Biochemist: What is the target, and where does the binder sit?

Structural biologist: It is a cytotoxic translational repressor from a Sulfobacillus toxin-antitoxin system, possibly just one domain. The site spans an exposed strand and neighboring helices and loops. Structures and binding outcomes alike are computer predictions, not measurements.

Biochemist: The target sequence is: MNVSWSDFALRDLKQFSAPEAKALKIQIEDILKFLPLDAGETVHIPYDNDYIVICHRYAHPAVTSVLRILFYEDVVDYL

The starting minibinder, with 74 residues, is: SSKKEKFPFPVDGIKVIYYAPEKVKFPYAKVTDKNGKITNLAFLPGYTLEDAIEWIKDKYPDAVEIEITAIEPQ

Here is the predicted structure of the unmutated complex.
């Protein structure tokens, strides 16, 4: 499974310190590599009770993209 | 195989459908609201099954069904 990061998601990572952003990026990529094959097209990953990671799975080519990392209160429509 | 029987049970009026495929490394949930909208969640490995359900209850007050896989300890 290939994981890609949108420019917006890379900018969203800057909300965190450099060591935290690096660790979070690795954790997100690890989760996305092990999603079940029947997982939904849009997948959300809660982080630190305050944030949600928004991901989308594409089939052709098979890529899972990290789209955003947003403060939870800003993303009610995504939930 | 990785597939197991599903175990439905209620949590505060929400139907929870639990099962544990052998290769699950983190909780993964499909949450259905009262309008039939499905949200797919993957939780970080530190979440237990109970932590994930509690998070969903708190953030999805309109949830009517949670289908969730078990996580094996790291």
């Amino acid at each position: 499974m290939n994981v890609s990061w949108s420019d917006f998601a890379l900018r969203d990572l800057k909300q965190f310190s450099a060591p935290e952003a690096k660790a979070l990026k690795i954790q997100i990529e690890d989760i996305l590599k092990f999603l079940p094959l029947d997982a939904g097209e849009t997948v959300h990953i809660p982080y630190d009770n305050d944030y949600i990671v928004i991901c989308h799975r594409y089939a052709h080519p098979a890529v899972t993209s990290v789209l955003r990392i947003l403060f939870y209160e800003d993303v009610v429509d995504y939930l | 195989s990785s597939k197991k029987e599903k175990f439905p049970f209620p949590v505060d009026g929400i139907k929870v459908i639990y099962y544990a495929p052998e290769k699950v490394k983190f909780p993964y949930a499909k949450v259905t609201d009262k309008n039939g909208k499905i949200t797919n969640l993957a939780f970080l490995p530190g979440y237990t099954l109970e932590d994930a359900i509690e998070w969903i209850k708190d953030k999805y007050p309109d949830a009517v069904e949670i289908e969730i896989t078990a996580i094996e300890p790291q």

Is binding lower or higher after changing binder tyrosine 60 to leucine?

Structural biologist: Higher, as predicted. In this loop, tyrosine only grazes target His44, whereas leucine packs against target Leu79, plausibly a better hydrophobic match. Binder Lys37 also reaches target Tyr78 and Leu79. This becomes the best design so far, the base for further changes.

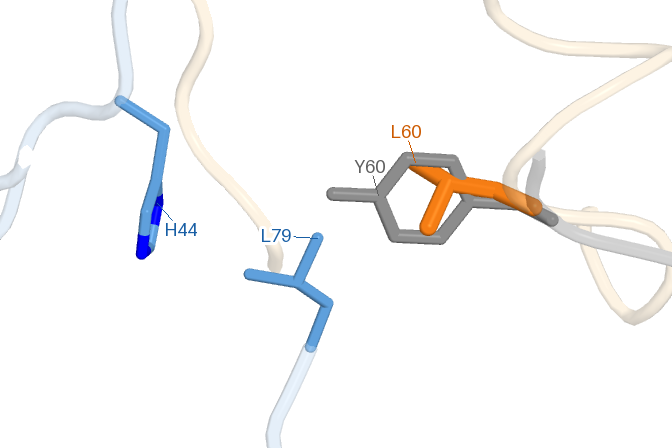
Tyrosine 60 to leucine near target His44 and Leu79, with the old side chain gray, the new orange and target residues blue. Dashes in these pictures mark polar contacts in a single prediction; the discussion ignores those that don't recur across predictions.

Biochemist: Do alanine 42 to arginine and proline 45 to arginine give the target a stronger partner?

Structural biologist: No, a far weaker predicted one. Binder Ala42 pairs its strand backbone with target His44. Arginine keeps that and adds packing and a salt bridge to target Glu41, but binder Tyr28 loses target Pro36, Ala39 and Gly40. Binder Arg45 also gives up proline's packing on target Ile31. Either change could be responsible.

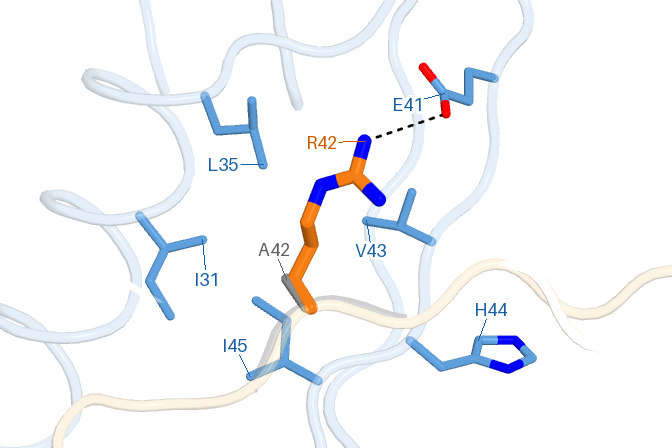
Alanine 42 to arginine, with target Ile31, Leu35, Glu41 and Val43.

Biochemist: Is alanine 42 to isoleucine likely to harm binding?

Structural biologist: Yes, it is predicted to be harmful. Isoleucine reaches target Ile31, Leu35 and Val43, but binder Tyr28 again loses contacts. Extra bulk here seems to displace that ring.

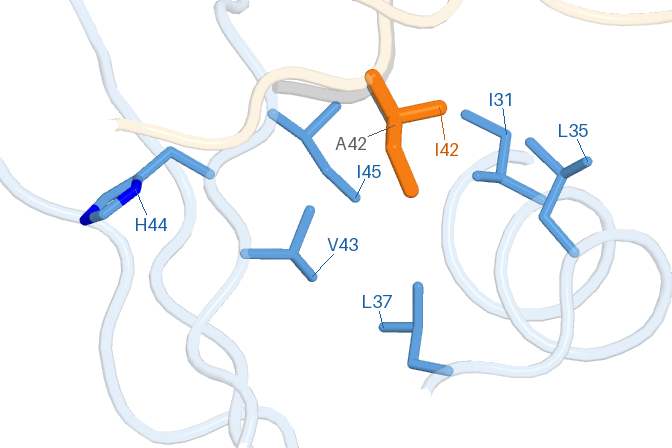
Alanine 42 to isoleucine, with target Ile31, Leu35 and Val43.

Biochemist: Evaluate phenylalanine 43 to glycine: better, worse or equivalent?

Structural biologist: A far worse binder in the model. This loop's ring rests on target Pro46, which glycine hardly reaches, and binder Leu41 loses target His44 and Pro46. Lost packing and a floppier backbone probably both matter.

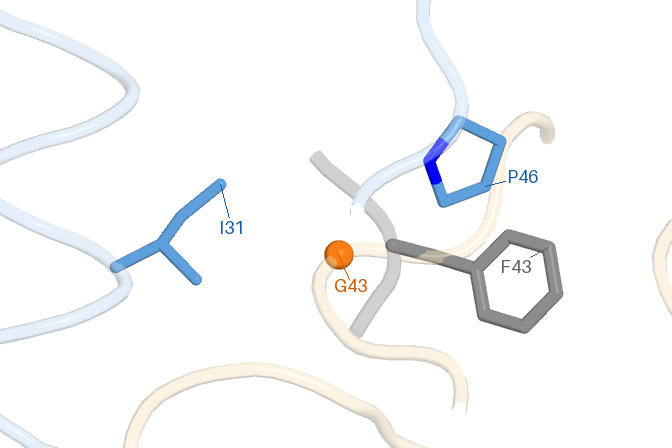
Phenylalanine 43 to glycine, with target Ile31 and Pro46.

Biochemist: Does binding fall or rise with asparagine 40 to glutamate and aspartate 58 to glutamate?

Structural biologist: Predicted binding rises. Binder position 40 stays strand-paired with target His44, while its side-chain hydrogen bond moves from the target's Thr42 backbone to Gly40. Binder Lys30 gains a salt bridge to target Asp38. Helix position 58 has no lasting contact either way, though the changes aren't separated. Both are kept.

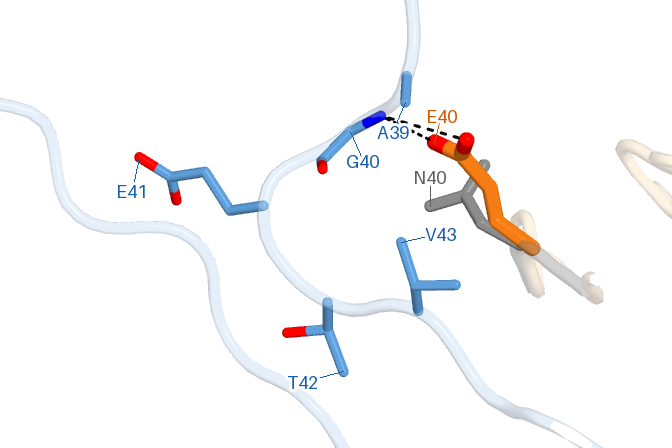
Asparagine 40 to glutamate, with target Gly40, Thr42 and Val43.

Biochemist: Does proline 27 to leucine make a stronger partner?

Structural biologist: No, a roughly equivalent one by prediction. Neither residue at this strand position holds the target, although binder Lys25 gains a salt bridge to target Asp30. Proline stays.

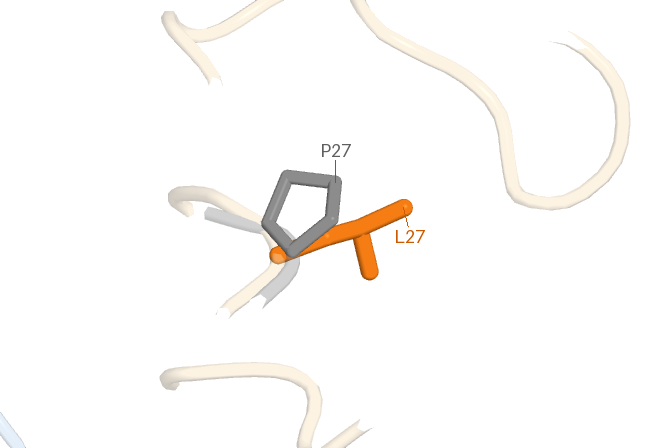
Proline 27 to leucine, with no target residue close enough to draw.

Biochemist: Would phenylalanine 26 to tryptophan with lysine 59 to isoleucine hurt?

Structural biologist: Yes, the model expects great harm. Binder Phe26, on a strand, packs against target Ile31, Phe34 and Leu35, and tryptophan loses them all. Binder Lys59, on the helix, hydrogen-bonds to target Asn49 and Tyr72, while isoleucine retains only Tyr72 packing. The blame can't be divided here.

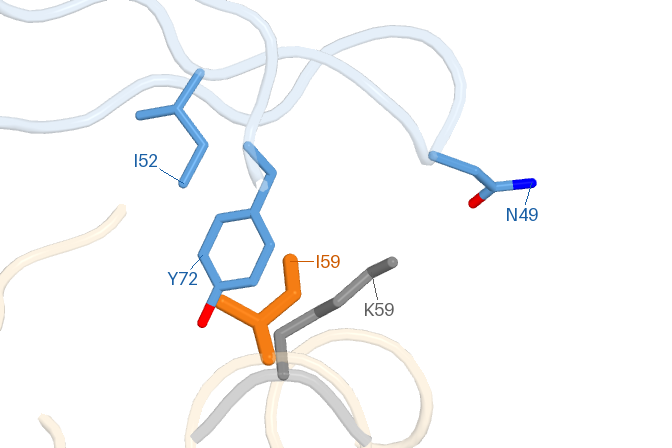
Lysine 59 to isoleucine, with target Asn49, Ile52 and Tyr72.

Biochemist: How do you rate lysine 59 to leucine alone?

Structural biologist: A far worse predicted binder. Leucine finds target Ile52 and Leu79 but abandons Asn49 and Tyr72. Hydrophobic packing apparently can't replace lysine's hydrogen bonds.

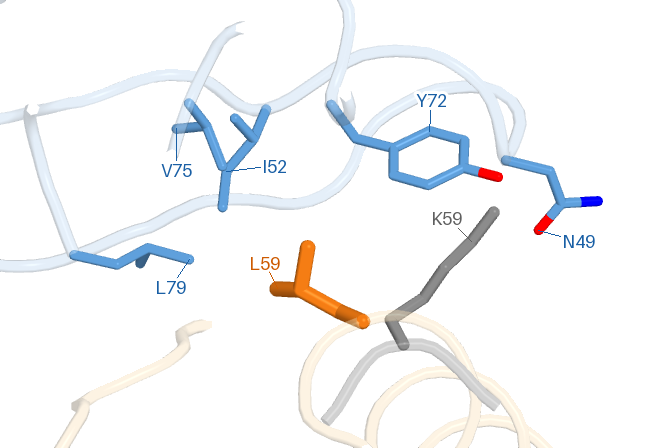
Lysine 59 to leucine, with target Asn49, Ile52, Tyr72 and Leu79.

Biochemist: Is binding lower or higher after glutamate 40 to serine and alanine 42 to methionine?

Structural biologist: Much lower, the model says. Serine lacks glutamate's bond to target Gly40. Methionine packs where isoleucine did, and binder Tyr28 loses target Pro36 and Ala39. That fits crowding at position 42, but serine may contribute.

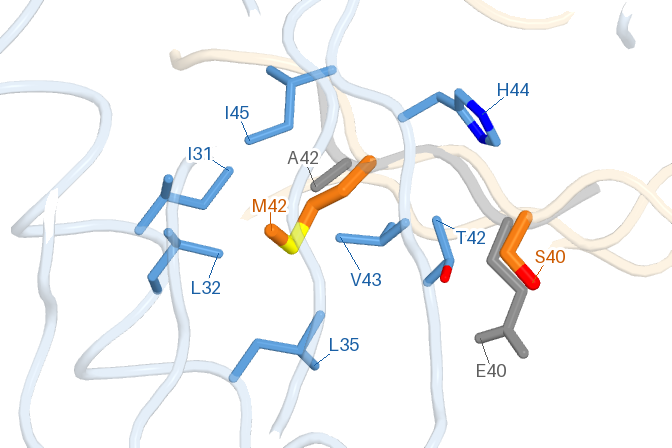
Alanine 42 to methionine and glutamate 40 to serine, with target Ile31, Leu35, Val43 and His44.

Biochemist: Does glutamate 40 to glutamine give a stronger partner?

Structural biologist: No, a weaker one is predicted. Glutamine bonds to the backbones of target Gly40 and Thr42, yet binder Lys30 loses its hydrogen bond and salt bridge to target Asp38. Glutamate's charge may help position that lysine.

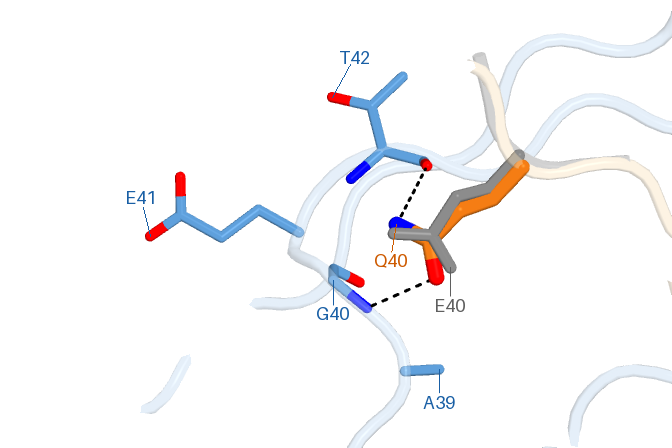
Glutamate 40 to glutamine, with target Gly40 and Thr42.

Biochemist: Are proline 10 to isoleucine and proline 21 to alanine likely to be harmful?

Structural biologist: No, together they are predicted to help. Neither position, in the binder's first strand and a loop respectively, steadily touches the target before or after, so contacts don't explain it. Both carry forward.

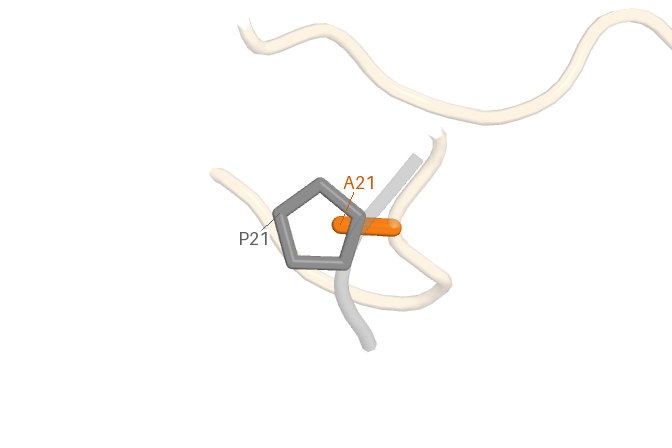
Proline 21 to alanine, with no target residue close enough to draw.

Biochemist: Evaluate lysine 59 to glutamate.

Structural biologist: A much worse binder, as modelled. Glutamate still packs on target Tyr72, but both of lysine's hydrogen bonds go. Like isoleucine and leucine, it has no side-chain donor for the target's Asn49 backbone, a likely shared problem.

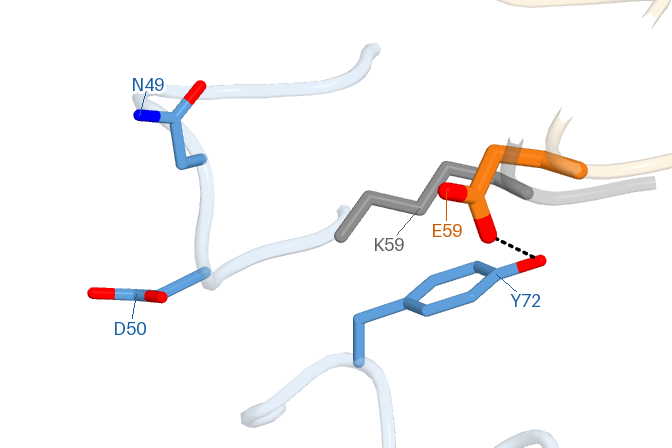
Lysine 59 to glutamate, with target Asn49, Asp50 and Tyr72.

Biochemist: Which way does binding move with phenylalanine 26 to tyrosine?

Structural biologist: Sharply down, in the prediction. Tyrosine hydrogen-bonds to target Asp30 and keeps Ile31, but leaves Phe34 and Leu35. Its hydroxyl may pull the ring off that hydrophobic patch.

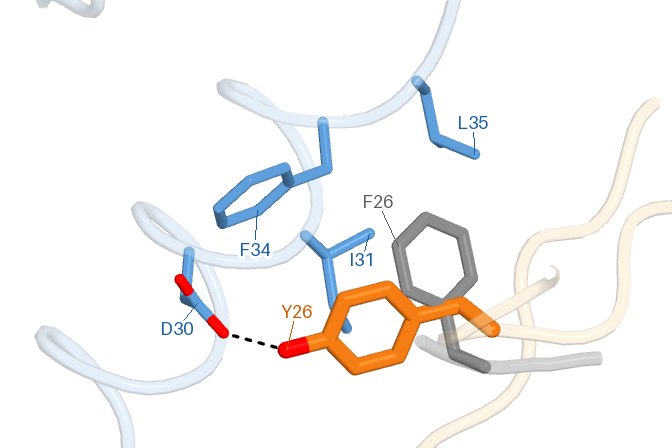
Phenylalanine 26 to tyrosine, with target Asp30, Ile31, Phe34 and Leu35.

Biochemist: Does phenylalanine 26 to tryptophan alone make a stronger partner?

Structural biologist: No, a weaker predicted one. Tryptophan keeps target Ile31 and Phe34 but trades Leu35 for Asp30, and binder Lys25 slips off target Phe34. The bigger ring seems to fit less well.

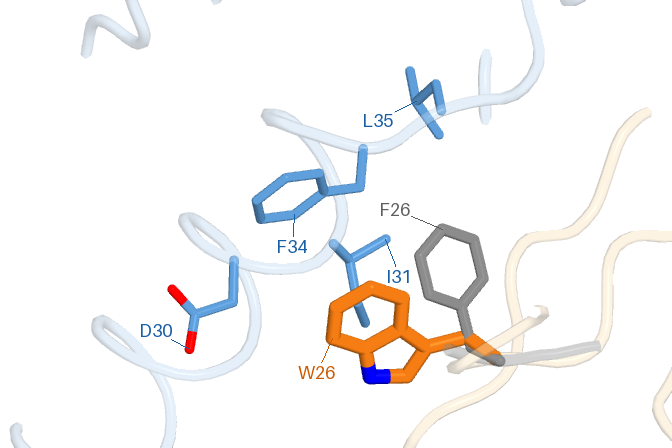
Phenylalanine 26 to tryptophan, with target Asp30, Ile31, Phe34 and Leu35.

Biochemist: Is proline 27 to leucine harmful in the best design so far, now carrying Ile10 and Ala21?

Structural biologist: No, here it is predicted to be beneficial, and it stays. Leucine still makes no lasting target contact. Binder Lys25 again pairs with target Asp30, binder Lys37 bonds to target Leu79, and binder Leu44 reaches target Ile31, though binder Phe26 loses target Leu35. The effect looks indirect and may depend on the rest of the sequence.

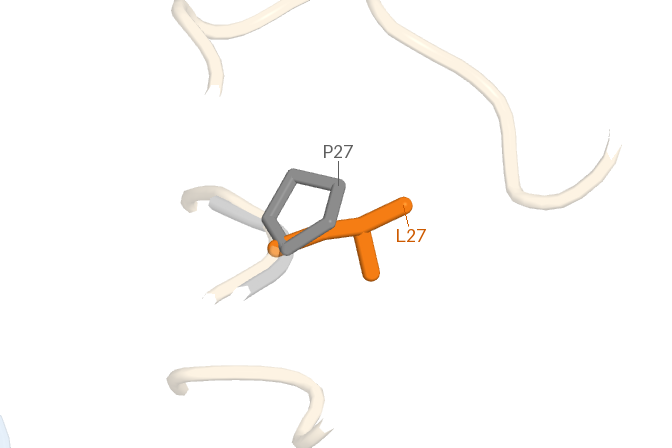
Proline 27 to leucine, with no target residue near enough to show.

Biochemist: Is leucine 44 to alanine better, worse or equivalent?

Structural biologist: Worse, by prediction. This loop leucine spans target Gln27, Ile31, Ile45 and Tyr47. Alanine keeps only Tyr47, and a new backbone bond to target Pro46 apparently can't compensate.

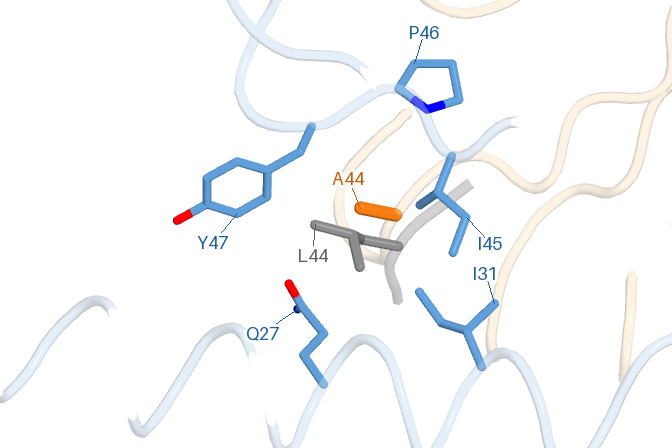
Leucine 44 to alanine, with target Gln27, Ile31, Ile45, Pro46 and Tyr47.

Biochemist: Is binding lower or higher after glutamate 58 to histidine?

Structural biologist: Neither; predicted binding is essentially unchanged. Glutamate only brushes target Asn49 and histidine makes no steady contact, so little seems at stake. Glutamate remains.

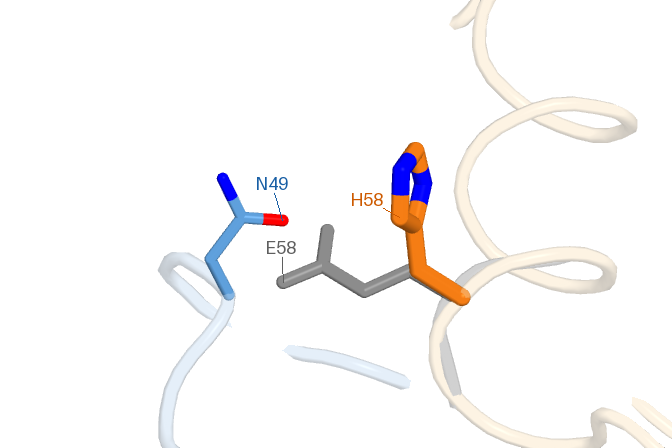
Glutamate 58 to histidine, with target Asn49.

Biochemist: Which candidate is best overall?

Structural biologist: The one combining binder Ile10, Ala21, Leu27, Glu40, Glu58 and Leu60. Its interface is confidently modelled, and its predicted binding is far better than the starting design's.

Its sequence is: SSKKEKFPFIVDGIKVIYYAAEKVKFLYAKVTDKNGKITELAFLPGYTLEDAIEWIKEKLPDAVEIEITAIEPQ

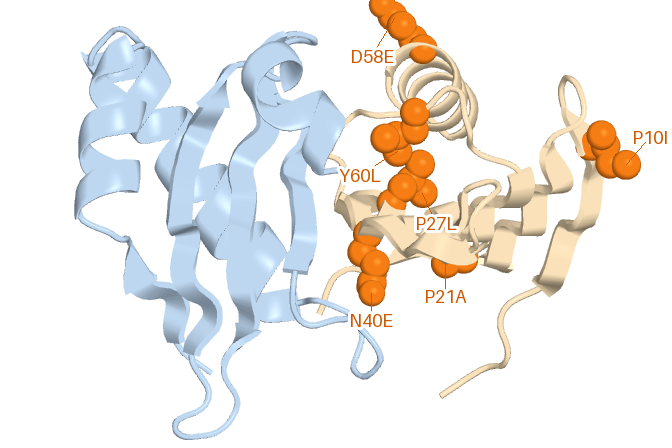
The final complex, target pale blue and binder pale orange, with side chains that differ from the start as orange spheres.

Biochemist: What does this target want from a binder?

Structural biologist: The predictions favor a strand paired with target His44, with glutamate at binder position 40 and a small alanine at 42, leaving room for binder Tyr28 against target Leu35, Pro36 and Ala39.

Around that they favor hydrophobic side chains: binder Phe26 on target Ile31 and Phe34, binder Phe43 on target Pro46, binder Leu44 against target Ile45 and Tyr47, and leucine at binder position 60. Binder Trp55, never varied, covers target Pro46 and Tyr72.

They also favor lysine at binder position 59, bonding to target Asn49 and Tyr72, while binder Lys25 and Lys30 meet target Asp30 and Asp38. They disfavor bulk at binder position 42, larger or more polar rings at 26, trimming 43 or 44, and hydrophobic or acidic replacements at 59. Added contacts often fail to pay when they displace existing ones.